# Mutations in a nanobody directed at futalosine hydrolase

The target is futalosine hydrolase from the Terrabacteria group.

Target sequence: MNLLVVTAVQAELDALGVDGLVGGVGPVAAAVSTAMALGSGTYDLVLSTGLAGGFAGRAPIGSIVVADTVRWADLGADTDEGFLDLAGLGLAGGDVLASPGGRWVTDALDLPVLTGEILTLSTMTGTDRRGAELASVHPSAVAEAMEGYGVAWAAQAAGVPWAELRAISNLVGRRDRSAWNIPLAFESLRTAVAALVRATVDS

Starting nanobody, numbered sequentially along the chain: DVQLQASGGGSVQAGGSLRLSCVASQNISIFLIVGWYRQVPGSQRERVALIFGDDPFYAGSVEGRFTISRDNAKNSIYLQMNNLKPEDSAVYYCRAARKKEYWGQGTQVTVSS

Structure prediction before any mutation:
Amino acid sequence: MNLLVVTAVQAELDALGVDGLVGGVGPVAAAVSTAMALGSGTYDLVLSTGLAGGFAGRAPIGSIVVADTVRWADLGADTDEGFLDLAGLGLAGGDVLASPGGRWVTDALDLPVLTGEILTLSTMTGTDRRGAELASVHPSAVAEAMEGYGVAWAAQAAGVPWAELRAISNLVGRRDRSAWNIPLAFESLRTAVAALVRATVDS
Amino acid sequence: DVQLQASGGGSVQAGGSLRLSCVASQNISIFLIVGWYRQVPGSQRERVALIFGDDPFYAGSVEGRFTISRDNAKNSIYLQMNNLKPEDSAVYYCRAARKKEYWGQGTQVTVSS
């Protein structure tokens, strides 16, 4: 099985110690980089991976989350009555993508994982008020990051299955870097991705 | 060891149809990936269609014209090719994979204008 591993930054890819693509930060850079890689290679699965923020009570620091769905959660209109997604604007859908590879990833890992929706945001949450709003509007959301929808869209456009796997470095809410645990998250991420790569490589 | 035997290729005029078959020597239900790939001499082998778990995926050049299917009871993988074009001419290879991958021997498809 030919796996394309995509991270946002070199530090994430270096921490994994596997071959992969540094796709860039945010959904646009990730989508373009992934699409270009898929145009120049043959892959069976695209894995979007890296660190993420976990929703309190849903994904604790150090845990591994695998997306059932990926949502571009800030694609819409911010109004005085609340956020309107594409459906609320009367536009065709496409802001939510079901992961064709998510079940395979969770089954291939021989370790505890959490599943649910991973939000893609162009503006990461840095306040408790915004975190609570996202948690209320998206009761199935377990994590937020910046790239997953971009990678997923590029893979779908190329007709290649995809998955998103994240390790939780911090809780969603007020930005308090003293409460983050990046080393623990990278250890969890490396363990999970190594297990997944072994599951794709046939001896 | 798993052996895959591809068949159903042949010559057809543009706009025609062919159905490729690939029979496995063992139960194909254990494979995560089954697929069809094609190669023109001097080019890299390209993905035409695959099934990942239960879901089909297609190259953009064949979407809407080709249909991949799997029949686990018959240990068979199929590619229904409709509205064939001269650019579809190639050797078509079936594949089955989980940890290890297996390839069919290929079947020639020739589409004349």

All structures and effects on binding described here are estimates from structure prediction, and none has been measured.

## I33→P

With I33→P, binding to the target drops, according to the model. In the starting design, which serves as the first reference, I33 of the binder's CDR1 rests against target M1 and D44. The mutant has no reliable placement on the target. Proline shortens the side chain and constrains the backbone, and either change could disturb this contact.

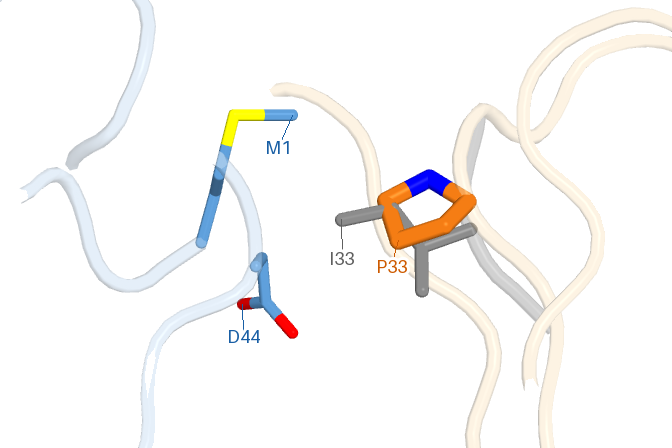
I33→P near target M1 and D44, with the old side chain in gray, the new one in orange and target residues in blue. Each close-up shows one of several predicted models, with close polar atoms joined by dashes; the text goes by what most predictions agree on, which may be fewer bonds.

## I33→F

Carrying I33→F, the binder is predicted to attach less firmly. Its position is again uncertain, so no new contacts can be assigned. Since both proline and a larger aromatic ring fare worse, the site beside target M1 and D44 seems to suit the shape of isoleucine, which is retained.

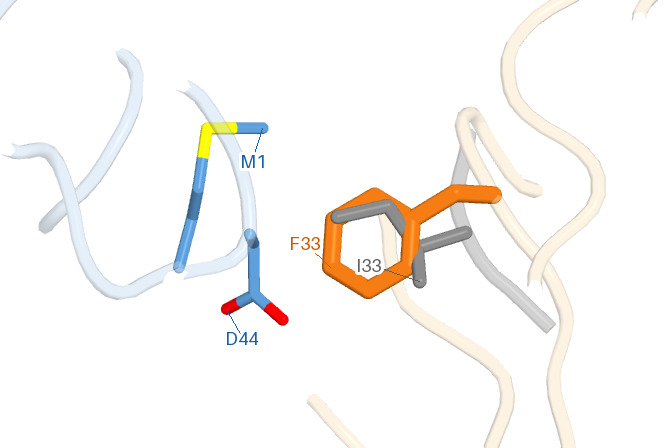
I33→F beside target M1 and D44.

## I30→T

After I30→T, the binder is expected to bind about as before. Neither residue at this CDR1 position holds a steady contact with the target, which may explain the tolerance. Binder F52 loses its contact with target G101 at no evident cost. The reference is unchanged.

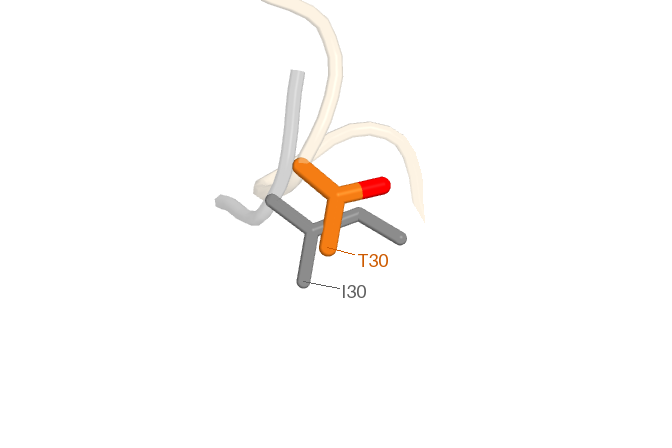
I30→T, with no target residue close enough to be drawn.

## A97→V

Where A97→V is made, predicted affinity climbs. Alanine at this CDR3 position has no persistent contact, whereas valine just grazes target M1. Its two extra methyl groups may add a little hydrophobic packing or steady the loop. This mutant becomes the reference.

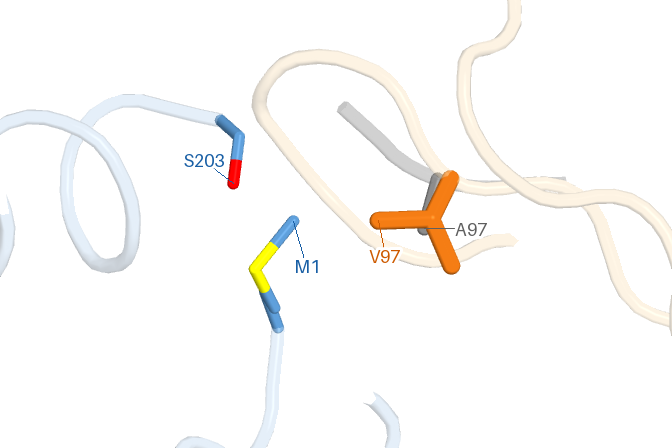
A97→V with target M1 and S203.

## L32→I + R98→G

With L32→I + R98→G, modelled binding rises sharply. In the reference, L32 of CDR1 touches target M1 and W104, while isoleucine keeps only W104. Position 98 in CDR3 makes no lasting contact as either arginine or glycine. The contacts do not explain the gain, and neither mutation can be credited alone. Both are carried into the new reference.

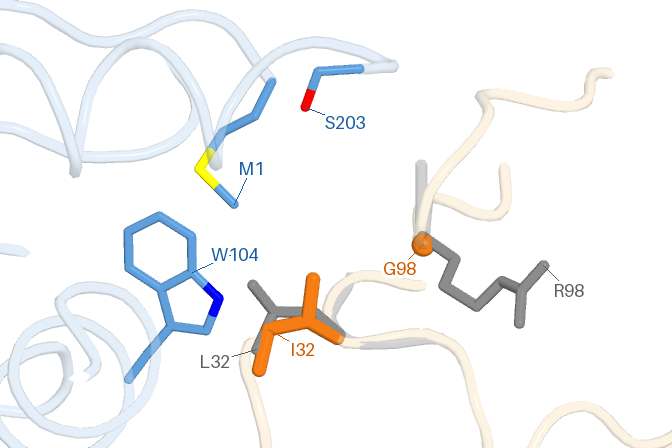
L32→I + R98→G with target M1, W104 and S203.

## F57→Y

Carrying F57→Y, the binder is expected to attach much less firmly. F57 in CDR2 lies against target loop residues P100, G159, V160 and P161. Tyrosine keeps all four contacts, and binder V97 gains packing against target M1, so the contacts alone do not account for the loss. The added hydroxyl may be costly on this largely nonpolar surface. Phenylalanine stays.

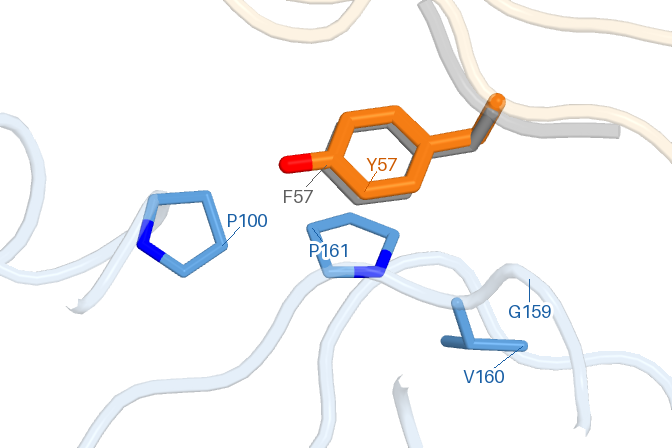
F57→Y with target P100, G159, V160 and P161.

## F57→I

After F57→I, the binder is predicted to bind far less readily. The model cannot place it with confidence. Isoleucine is hydrophobic but lacks the flat ring that spans target P100 and G159 to P161, which suggests that shape matters here as well as polarity. The reference keeps F57.

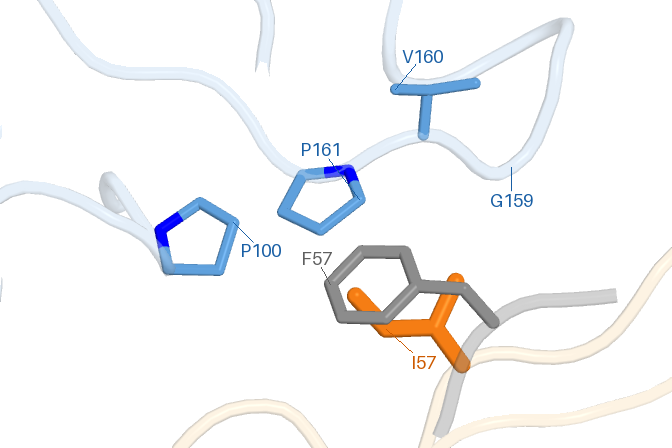
F57→I with target P100, G159, V160 and P161.

## K99→I

Where K99→I is made, computed affinity falls steeply. K99 in CDR3 only brushes target D202, while I99 forms a hydrogen bond between its backbone and that of target S203. The new bond evidently does not compensate for the change. Losing a positive charge near the acidic D202 may matter, or the branched side chain may reshape the loop. Lysine is retained.

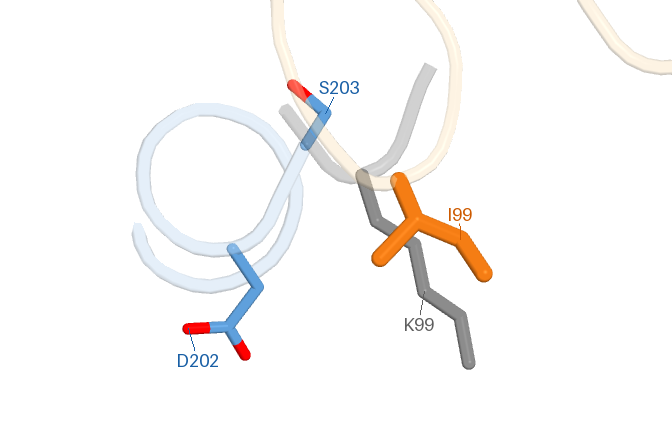
K99→I with target D202 and S203.

## F52→W

With F52→W, binding drops sharply in the model. F52 of CDR2 reaches target L45 in a strand, G101 and W104 in a helix, and P161 in a loop. The mutant has no dependable binding geometry. A site bounded by so many elements may leave too little room for the larger indole, and F52 stays.

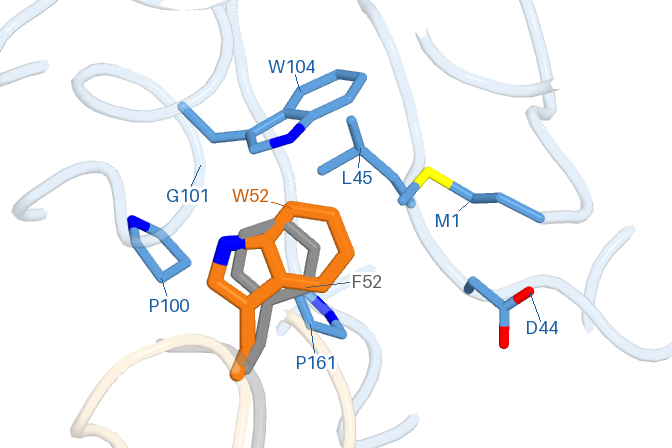
F52→W with target M1, D44, L45, P100, G101, W104 and P161.

## I32→T + F52→Q

Carrying I32→T + F52→Q, the binder is predicted to attach much less firmly. Both original side chains touch target W104, and F52 also meets L45, G101 and P161. With two polar replacements, the docking becomes uncertain. Loss of hydrophobic cover is a plausible cause, though each mutation's share is unknown. Neither is kept.

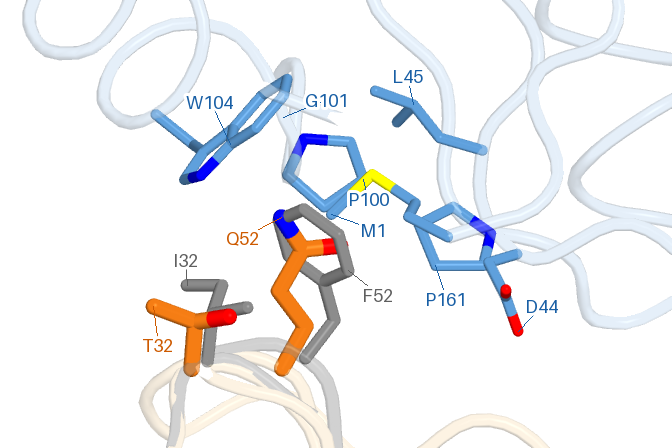
I32→T + F52→Q, laid onto the earlier design's pose, with target M1, D44, L45, P100, G101, W104 and P161.

## I32→H

After I32→H, the binder is expected to bind far less readily. Isoleucine offers target W104 a compact aliphatic surface, whereas the histidine mutant cannot be positioned reliably. The flatter, more polar imidazole probably fits this site poorly. I32 remains in the reference.

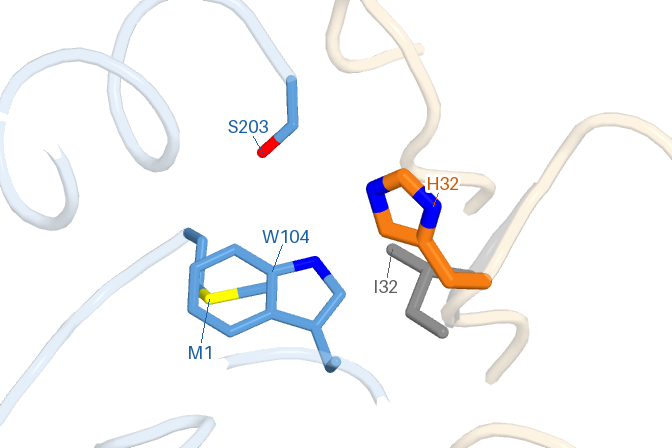
I32→H with target M1, W104 and S203.

## F57→W

Where F57→W is made, predicted affinity slips a long way. No trustworthy arrangement replaces the phenyl ring's fit against target P100, G159, V160 and P161. Together with the tyrosine and isoleucine mutants, this suggests that neither aromaticity nor hydrophobicity is sufficient, and that the patch closely matches phenylalanine. F57 is kept.

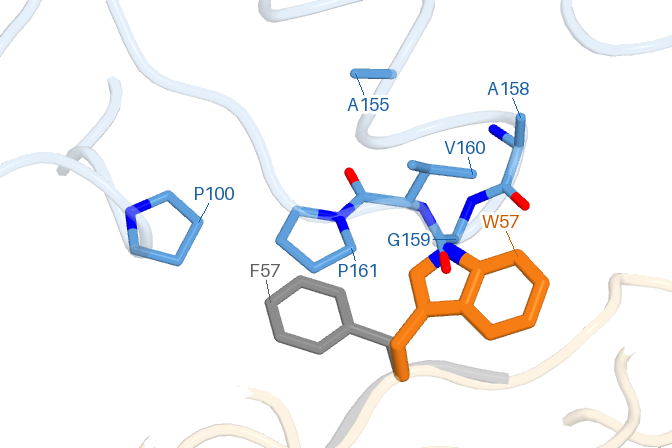
F57→W, laid onto the earlier design's pose, with target P100, A155, A158, G159, V160 and P161.

## L50→M

With L50→M, binding to the target rises, according to the model. L50 in CDR2 contacts only target P161. Methionine preserves that contact and also reaches target D44, probably because its unbranched chain is longer and more flexible. This mutant becomes the reference.

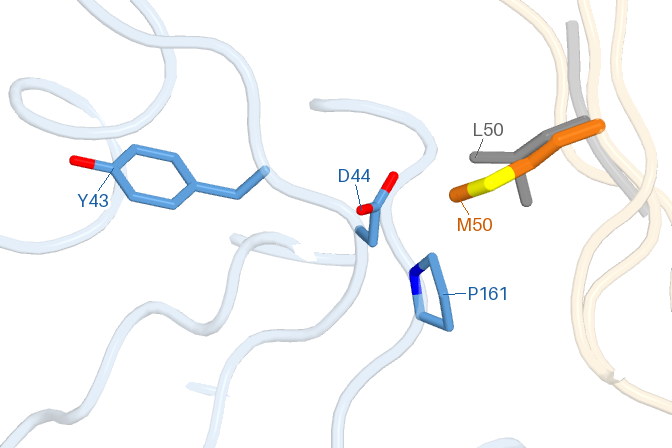
L50→M with target Y43, D44 and P161.

## I32→V + M50→F

Carrying I32→V + M50→F, the binder is computed to attach much less firmly. V32 still meets target W104, but F50 keeps only P161 and gives up D44. The binder's framework residue R47 also shifts, trading hydrogen bonds to the backbone of target A158 and G159 for one to the Y43 backbone and a salt bridge with D44.

The rigid ring may displace R47, and valine may cover W104 less fully, but the two effects cannot be separated. The reference keeps I32 and M50.

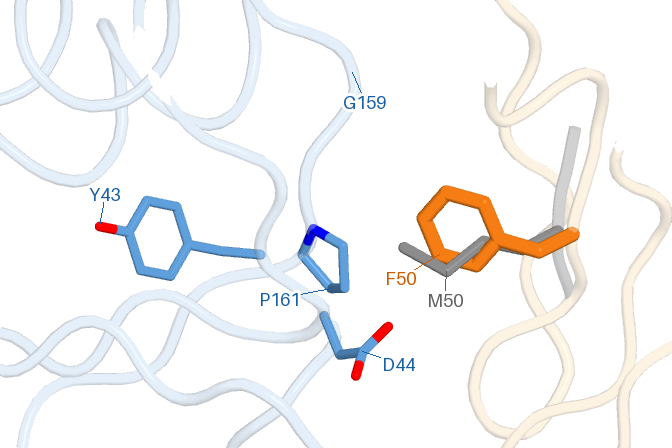
M50→F with target Y43, D44, G159 and P161.

## I30→R

After I30→R, the binder is predicted to bind much as before. Like isoleucine and threonine, arginine forms no stable contact from this position. Tolerance of nonpolar, polar and charged side chains is consistent with a site outside the interface. The reference is unchanged.

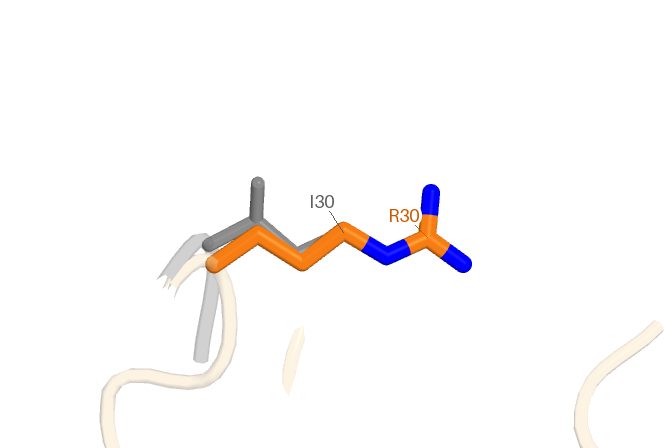
I30→R, with no target residue near enough to be shown.

## I32→P + F57→H

Where I32→P + F57→H is made, modelled affinity falls heavily. The pair replaces the side chains that meet target W104 and the patch formed by P100 and G159 to P161, and the resulting complex is poorly defined. Proline may distort CDR1, and histidine may be too polar for that patch. Either could be responsible, and neither is adopted.

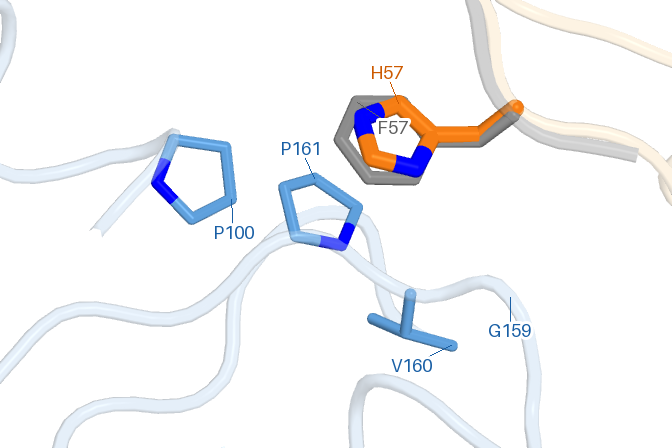
F57→H with target P100, G159, V160 and P161.

## The resulting design

The best design carries L32→I + L50→M + A97→V + R98→G. It is predicted to bind far better than the starting nanobody, through an interface that is modelled with confidence.

Final sequence: DVQLQASGGGSVQAGGSLRLSCVASQNISIFIIVGWYRQVPGSQRERVAMIFGDDPFYAGSVEGRFTISRDNAKNSIYLQMNNLKPEDSAVYYCRAVGKKEYWGQGTQVTVSS

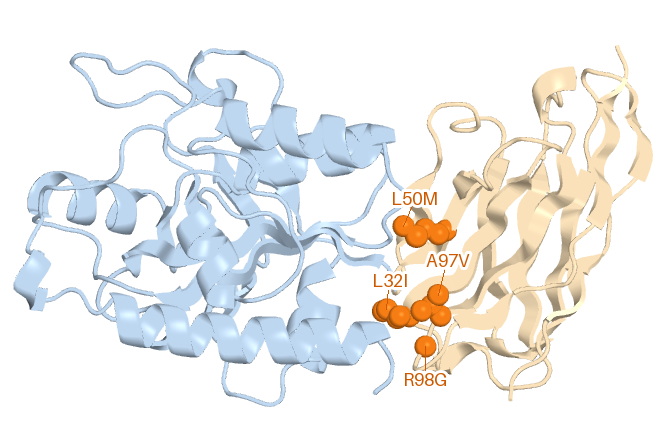
The whole final complex, with the target in pale blue, the binder in pale orange and the side chains that differ from the start as orange spheres.

## What the target asks of a binder

The predictions favor closely fitted nonpolar side chains at the center of the interface. Phenylalanine is preferred at binder position 52, among target L45, G101, W104 and P161, and at position 57, over P100 and G159 to P161. Isoleucine suits position 32 against target W104 and position 33 against M1 and D44. Flexible methionine at 50 spans target D44 and P161, and valine at 97 rests on M1.

Basic binder residues complete the modelled interface. R47 bonds to the backbone of target A158 and G159, R95 forms a salt bridge with D44, and K100 lies against D202, although none of these three was mutated. Lysine is favored over isoleucine at 99. Glycine at 98 is supported only in combination with I32, and position 30 tolerates varied chemistry.

The predictions argue against tryptophan at 52, tyrosine, isoleucine or tryptophan at 57, histidine at 32, and proline or phenylalanine at 33. The other replacements at 32, 50, 52 and 57 that fare poorly do so in pairs, so the case against each is weaker. Overall, the favored binder keeps its two CDR2 phenyl rings intact and makes modest changes around them.